# Design review: an antibody Fv against a Hymenobacter DUF4189 protein

## The starting design

The target was a DUF4189 domain-containing protein from Hymenobacter, possibly one domain of the full protein. The binder was an antibody Fv with a heavy chain (HC) and a light chain (LC), numbered sequentially along each chain. All structures and outcomes here were computed, and none was measured in an experiment.

Target sequence: MKAFLFLAAFILFPLAKSNAQTAAYLCSQTGAYGYCYGNSNVNGCAYNMCVKYGGTSPYSVFSTSSKGYGALVVGTGSNGVRVIGASGGYSSGADAVNRAKNECISRGGQNIYVADTWNDQN

Starting design: VH: QVQLVQSGAEVKKPGASVKVSCKASGFFSEFYPLHWVRQAPGQRLEWMGWIRPLGGDRIYDAKFQGRVTITRDTSASTAYMELSSLRSEDTAVYYCARERHGPFGIDVWGQGTLVTVSS VL: DIVMTQSPDSLAVSLGERATINCKSSQSLYDPVFGQSDLAWYQQKPGQPPKLLIYWASFRKSGVPDRFSGSGSGTDFTLTISSLQAEDVAVYYCKQDKNTNTFGGGTKVEIK

Backbone model:
């Protein structure tokens, strides 16, 4: 039983495919979200951050391998649940914010606000 | 604009309780962890506890366990901290503060509430 | 319980010069879930609440000037202000959040 789980875990998670520089995750059931940038495993980081704040079934909302400006926008859907929009890899902060707003709005977000902005270039 | 606005200064006698309010505007406070941190005059910042989002657990520092209660009224977008059995050592500025969803720590602080405990 | 120790208690630095603040934890702050150290730096100016500068030991919060940098891992951490400005006069706190939260004792930075 334990040895079988070890082998299955190695096969199911190929690390060579994950190059993301920014990721954002949402749990629609609880409204929890998480996002990470500039980390070696931003998808795992964002997923675990969503769990840390109450995510029971996080799903990816955004992922990019591009360094640059990014933003996170938060809003409320018509049914009262959390909606987010995220962006990354932009050459300007203004463009990153505009994209994240549009992503949030396109997902039904209302009463939106910019929760964070960043630049993950070194 | 994202804001936390706290109730006004209070003067209390030893043995009394104090309840400080923290009203959120510009965000839905029930979706964020809220911390309470105090600072006695000339002293370091001291973490008291937090309430997790969405009706989640309350976690208190061991120093305050049994004396502090952190609550949230989602209909009023307001959090509360009540500290009982006040002593002169509890004279401090009390802050409420929001933690971001993400790895990024506490990012929005209330203006602080001075609580003075004197006989 | 994780004890956070800052040094020095106060520091006087000439305008334009480097300021260095140290923070030591009694236990490793490395968080294997995130692959980072759960250490943040806050700035507190007189009469104001604290302001976050650095998280995960070395990640600068958006909007914080790039003269602020953090380094270190495990138990030993450093905040550096590469060229001190007048507006940087403040008390600086490290904080761990690996197990509850604990602030360091603070370091007061003044202009020499």
């Amino acid at each position: 039983m334990k040895a079988f789980l070890f082998l299955a875990a190695f096969i199911l998670f190929p690390l060579a495919k994950s190059n993301a520089q920014t990721a954002a995750y949402l749990c629609s059931q609880t409204g929890a979200y998480g996002y990470c940038y500039g980390n070696s495993n931003v998808n795992g980081c964002a997923y675990n951050m969503c769990v840390k704040y109450g995510g029971t079934s996080p799903y990816s909302v955004f992922s990019t391998s591009s360094k640059g400006y990014g933003a996170l926008v938060v809003g409320t859907g018509s049914n009262g649940v959390r909606v987010i929009g995220a962006s990354g890899g932009y050459s300007s902060g203004a463009d990153a914010v505009n994209r994240a707003k549009n992503e949030c709005i396109s997902r039904g977000g209302q009463n939106i606000y910019v929760a964070d902005t960043w630049n993950d270039q070194n | 604009q994202v804001q936390l606005v706290q109730s006004g200064a209070e003067v209390k006698k030893p043995g009394a309780s104090v309840k400080v309010s923290c009203k959120a505007s510009g965000f839905f406070s029930e979706f964020y962890p809220l911390h309470w941190v105090r600072q006695a005059p000339g002293q370091r910042l001291e973490w008291m506890g937090w309430i997790r989002p969405l009706g989640g657990d309350r976690i208190y520092d061991a120093k305050f366990q049994g004396r502090v209660t952190i609550t949230r009224d989602t209909s009023a977008s307001t959090a509360y901290m009540e500290l009982s059995s006040l002593r002169s050592e509890d004279t401090a500025v009390y802050y409420c503060a929001r933690e971001r969803h993400g790895p990024f720590g506490i990012d929005v602080w209330g203006q602080g509430t001075l609580v003075t405990v004197s006989s | 319980d994780i004890v956070m120790t800052q040094s020095p208690d106060s520091l006087a630095v000439s305008l334009g010069e480097r300021a260095t603040i140290n923070c030591k934890s009694s236990q490793s702050l490395y968080d294997p879930v995130f692959g980072q150290s759960d250490l943040a730096w806050y700035q507190q100016k007189p009469g104001q609440p604290p302001k976050l500068l650095i998280y995960w030991a070395s990640f600068r919060k958006s909007g914080v000037p790039d003269r602020f940098s953090g380094s270190g891992s495990g138990t030993d951490f450093t905040l550096t202000i590469s060229s001190l400005q007048a507006e940087d006069v403040a008390v600086y706190y490290c904080k761990q959040d690996k197990n509850t939260n604990t602030f360091g004792g603070g370091t007061k930075v003044e202009i020499k």

The Fv sat across a target helix, spanning Cys45 to Tyr53 at the interface, and the neighbouring strands. In HC CDR3, Glu99 formed a salt bridge with target Lys52, Arg100 formed one with target Asp116, and His101 lay against target Tyr33 and Tyr53. HC CDR1 reached target Arg82 and Tyr113, while LC Phe34 and Trp56 covered Cys45 and Met49 on the helix.

## HC CDR3 and its surroundings

Round 1 combined HC Arg98 to Ser, HC Pro103 to Phe and LC Ser62 to Leu, and came out behind in the prediction. HC Arg98 had only grazed target Tyr113, HC Pro103 had rested on target Cys36, and LC Ser62 had hydrogen-bonded to target Thr117. The variant had no reliable placement. Losing the rigid proline or the hydroxyl might have mattered, but the swaps could not be judged separately.

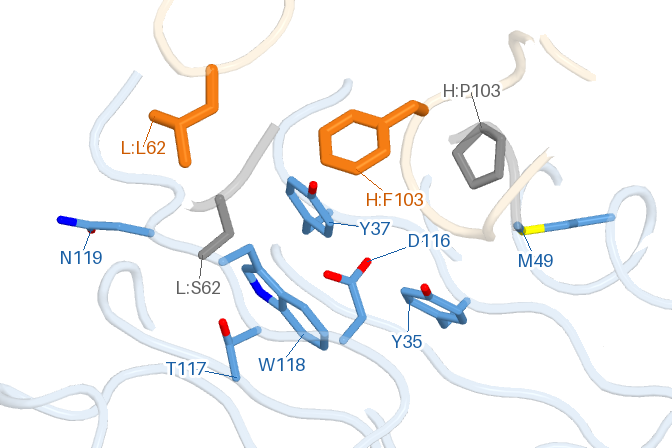
HC Pro103 to Phe and LC Ser62 to Leu near target Tyr35, Tyr37 and Thr117, with old side chains gray, new ones orange and target residues blue. Dashes in these pictures mark polar contacts in a single prediction; only those that persist from model to model count as bonds in the text.

In round 2, HC Glu99 to Ala gave what was expected to be a weaker binder. Besides pairing with target Lys52, the glutamate had hydrogen-bonded to and lain against target Tyr53. Alanine has neither the charge nor the reach for this, and no trustworthy binding mode emerged.

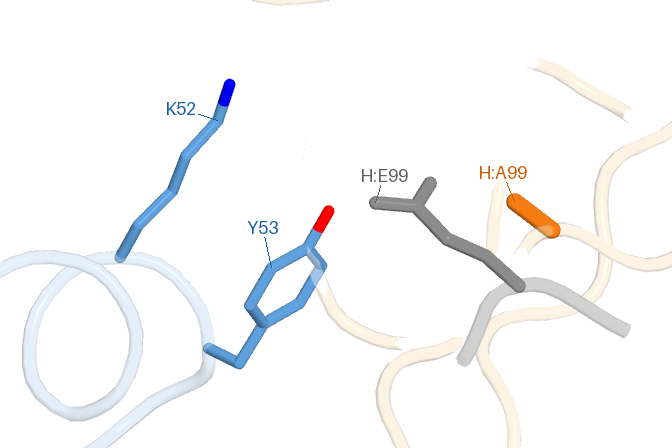
HC Glu99 to Ala beside target Lys52 and Tyr53.

Round 3 made three HC swaps, Pro53 to Leu in CDR2, Glu99 to Leu and Arg100 to Val, and fell behind in the prediction. The proline had only brushed target Tyr53. Hydrophobic side chains could not keep the salt bridges to target Lys52 and Asp116, a plausible reason why the complex could not be modelled with confidence, although no swap was isolated.

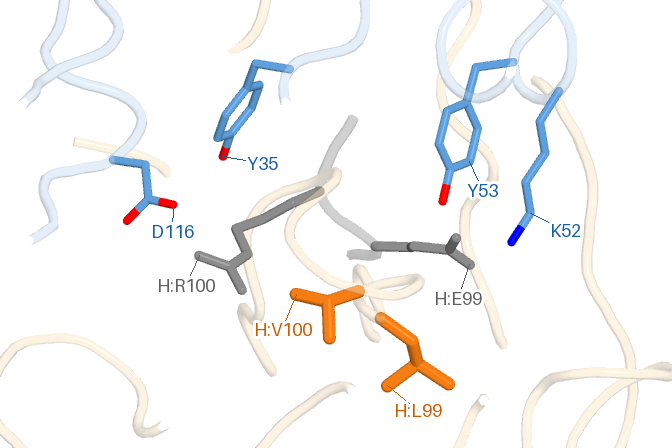
HC Glu99 to Leu and Arg100 to Val, laid onto the earlier pose, near target Tyr35, Lys52, Tyr53 and Asp116.

HC Glu99 to Gln, in round 4, was expected to make a weaker binder. Glutamine keeps glutamate's size and can still hydrogen-bond, yet the placement again became uncertain. Together with the alanine result, this suggested that the negative charge facing target Lys52 was what mattered.

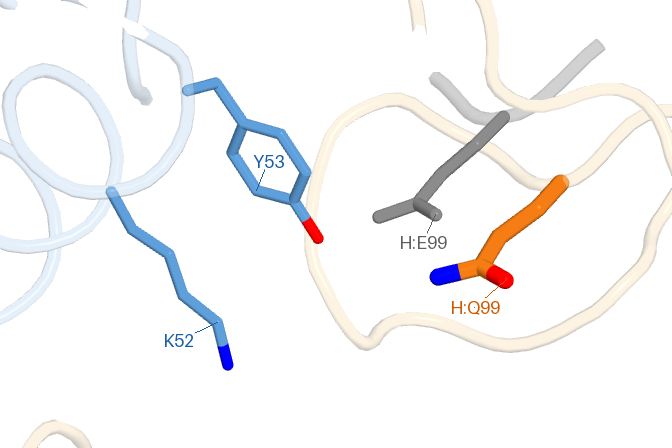
HC Glu99 to Gln beside target Lys52 and Tyr53.

With HC His101 to Val, round 5 came out behind in the prediction. The histidine had nestled against target Tyr33 and Tyr53, whereas the variant found no dependable position. The short, branched valine may have fitted these rings or the loop's shape poorly. The starting design remained the running best.

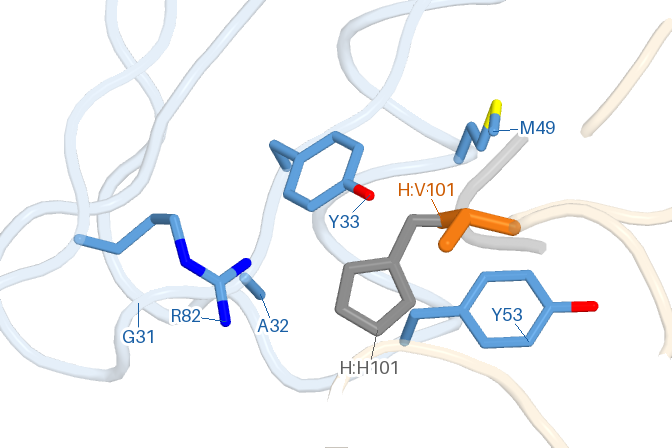
HC His101 to Val near target Tyr33, Tyr53 and Arg82.

## The LC loops, the helix and the Tyr37 strand

Round 6, LC Val33 to Asn in CDR1, came out ahead in the prediction and became the running best. Valine had simply leaned on target Asn48. The asparagine touched target Phe10 and hydrogen-bonded to Asn48 through its backbone, while LC Gln36 gained a hydrogen bond to target Asn39. Since these bonds did not involve the new side chain, the benefit probably came from how the loop settled.

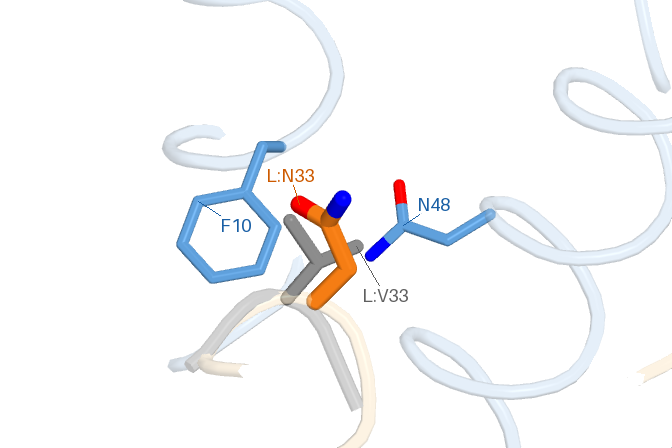
LC Val33 to Asn with target Phe10 and Asn48.

Next door, LC Phe34 to Tyr in round 7 was expected to give a weaker binder. Phenylalanine had covered target Cys45, Asn48, Met49 and Lys52, with a backbone hydrogen bond to Asn39. Tyrosine hydrogen-bonded to Asn48 and touched Gly44, but left Met49, Lys52 and Asn39. The bonds gained in round 6 vanished too, and new HC packing did not compensate. Accommodating the hydroxyl seemed to draw the ring off a patch that suited it.

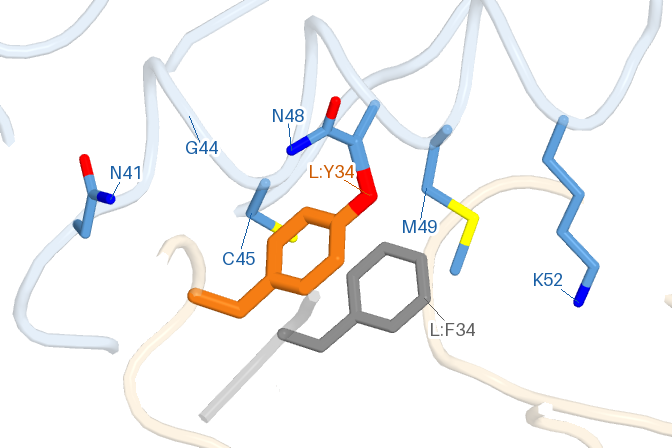
LC Phe34 to Tyr against target Gly44, Cys45, Asn48, Met49 and Lys52.

Round 8 joined HC His101 to Pro, LC Pro32 to Ser and LC Phe34 to Tyr, and finished behind in the prediction. LC Pro32 had made no consistent contact, while the other two residues had lain on the target's tyrosines and helix. No convincing complex was obtained. The LC tyrosine had already done poorly alone, but the other swaps could have contributed.

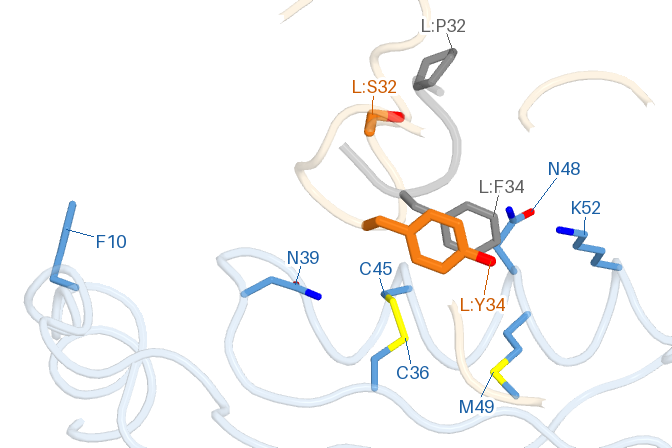
LC Phe34 to Tyr and Pro32 to Ser near target Phe10, Asn39, Asn48 and Met49.

In round 9, LC Phe59 to Arg in CDR2 was expected to yield a stronger binder and joined the running best. Phenylalanine had rested on target Gly38. Arginine lay along target Tyr37 and hydrogen-bonded to its backbone and to Asn39, although HC Phe27 lost touch with target Tyr113. A long hydrogen-bond donor apparently suited this polar end of the strand better than a ring.

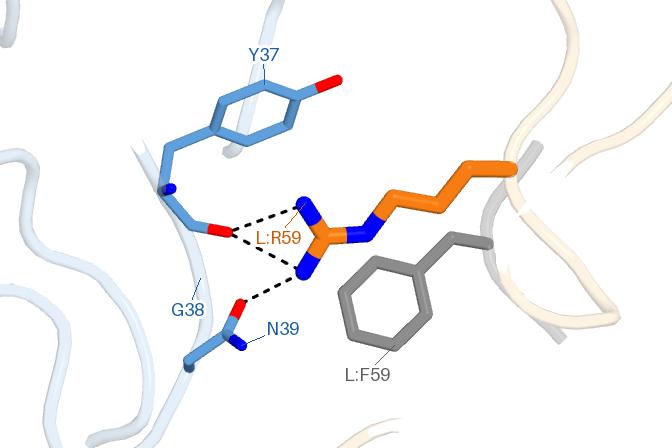
LC Phe59 to Arg beside target Tyr37, Gly38 and Asn39.

## The HC loops and neighbouring LC positions

Round 10 brought together HC Leu54 to His, HC His101 to Met and LC Phe34 to Met, and trailed in the prediction. HC His54 kept leucine's contact with target Thr30 and added a hydrogen bond to its backbone. HC Met101 preserved the packing but lacked the bonds histidine had by then made to target Arg82 and the Tyr33 backbone. LC Met34 reached target Lys52 but gave up Cys45 and Asn39. Elsewhere, new packing appeared while hydrogen bonds to target Lys52 and Tyr53 were lost. The losses may have outweighed the gains, with no single swap identifiable as the cause.

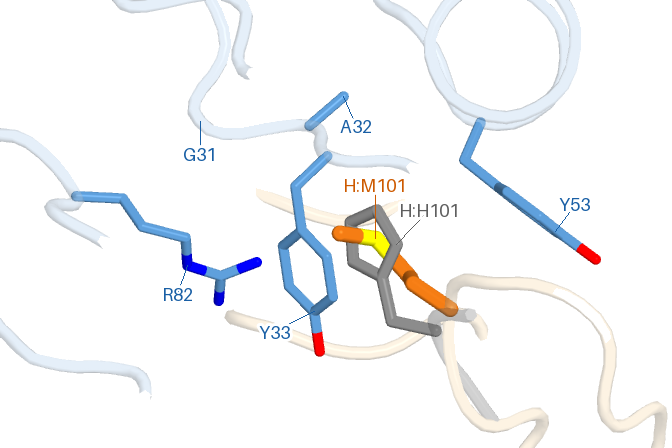
HC His101 to Met near target Ala32, Tyr33, Tyr53 and Arg82.

HC Phe104 to Glu put round 11 ahead in the prediction, and the swap was kept. In the previous running best, this CDR3 ring had lain on target Met49, Lys52 and Tyr53. Glutamate only skimmed target Tyr37, so its own contacts did not explain the result. The Fv shifted, however: HC Arg98 gained a salt bridge with target Asp116, HC Phe28 met Tyr113, and HC Tyr32 moved its hydrogen bond from Tyr113 to the Ala115 backbone. HC Leu54 left target Thr30. The advantage probably lay in this repositioning.

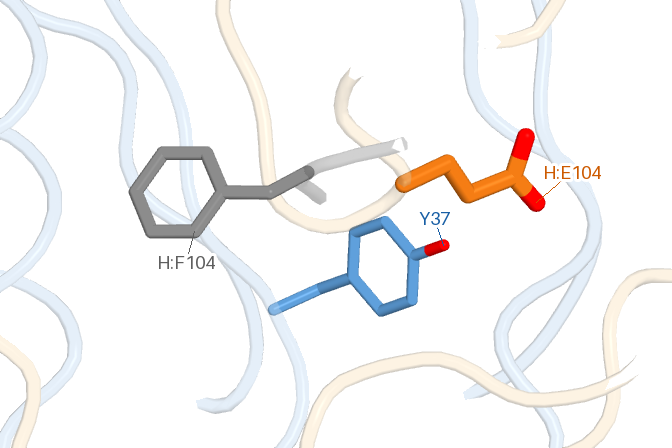
HC Phe104 to Glu near target Tyr37, with the old binder laid onto the new pose.

Round 12 combined HC Tyr32 to Ser, HC Arg52 to Asn and the framework swap LC Tyr55 to Phe; it was expected to be a stronger binder and became the running best. The old side chains had hydrogen-bonded to the target's Ala115 backbone, Lys52 backbone and Tyr37, respectively. Now HC Ser32 made no lasting contact, HC Asn52 lay on target Phe4, and LC Phe55 hardly reached Tyr37.

The Fv moved again. HC Arg98 took over the bond to target Ala115, HC Phe27 returned to Tyr113 and HC Glu104 settled against Tyr37, while LC bonds to target Gly38 and Asn39 were lost. Smaller side chains may have let the Fv seat better, but the credit belonged to the group.

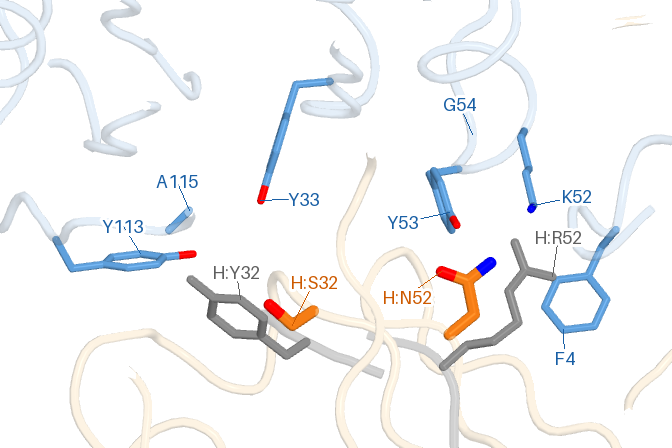
HC Arg52 to Asn and Tyr32 to Ser near target Phe4, Lys52, Tyr113 and Ala115.

## LC CDR1 and HC CDR3

LC Asn33 to Leu, in round 13, came out about level in the prediction, leaving the running best unchanged. Leucine kept the backbone hydrogen bond to target Asn48, and its side chain lay on target Phe10 instead of Asn48. This supported the idea that backbone placement mattered more here than side-chain polarity.

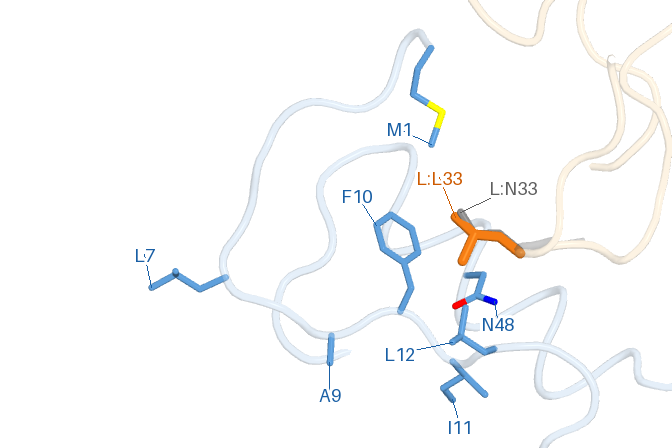
LC Asn33 to Leu near target Phe10 and Asn48.

Round 14 tried HC His101 to Pro alone, which was expected to bind about as well as the running best and was not kept. Proline lost the hydrogen bond to the target Tyr33 backbone, but retained the packing on Tyr33 and Tyr53 and the backbone pairing with Tyr35. A close approach between the like charges of HC Asp107 and target Asp116 also disappeared, perhaps offsetting the loss. Histidine thus seemed dispensable in this pose, although valine had fared poorly in the starting design.

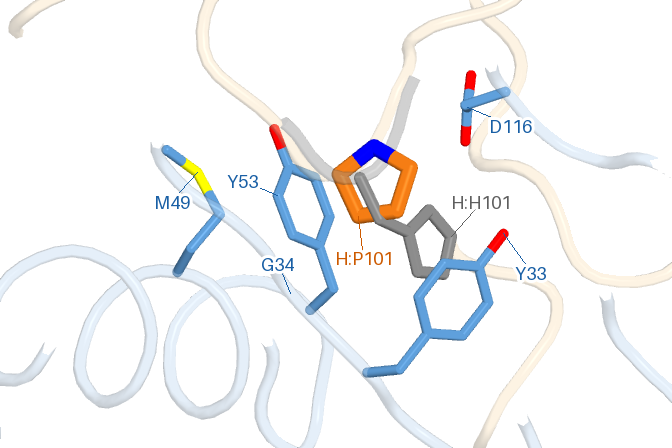
HC His101 to Pro beside target Tyr33, Gly34 and Tyr53.

## The final design

The best design was that of round 12, carrying HC Tyr32 to Ser, Arg52 to Asn and Phe104 to Glu, with LC Val33 to Asn, Tyr55 to Phe and Phe59 to Arg. It came out far ahead of the start in the prediction, with a confidently modelled interface.

Final design: VH: QVQLVQSGAEVKKPGASVKVSCKASGFFSEFSPLHWVRQAPGQRLEWMGWINPLGGDRIYDAKFQGRVTITRDTSASTAYMELSSLRSEDTAVYYCARERHGPEGIDVWGQGTLVTVSS VL: DIVMTQSPDSLAVSLGERATINCKSSQSLYDPNFGQSDLAWYQQKPGQPPKLLIFWASRRKSGVPDRFSGSGSGTDFTLTISSLQAEDVAVYYCKQDKNTNTFGGGTKVEIK

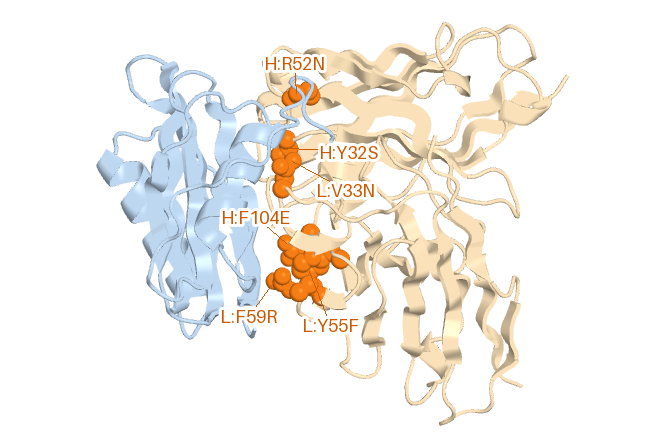
The whole final complex, with the target pale blue, the binder pale orange and side chains that differ from the start as orange spheres.

## What this target wants

The predictions favored charge pairing in HC CDR3. The clearest requirement was an acid at HC 99 facing target Lys52 and Tyr53. Arginines at HC 98 and 100 engaged target Asp116, though neither was tested alone. HC 101 was best served by a residue that lay on target Tyr33 and Tyr53 while its backbone paired with Tyr35, as histidine and proline both did.

On the helix, the predictions favored phenylalanine at LC 34, with asparagine or leucine at LC 33 bonding through the backbone to target Asn48. Around target Tyr37, they favored arginine at LC 59 and glutamate at HC 104. The smaller residues at HC 32, HC 52 and LC 55 were supported only as a set.

The swaps to avoid, by these predictions, were a neutral residue at HC 99, valine at HC 101 and tyrosine at LC 34. A new hydrogen bond was no guarantee of progress, since the seating of the whole Fv often appeared to count for more.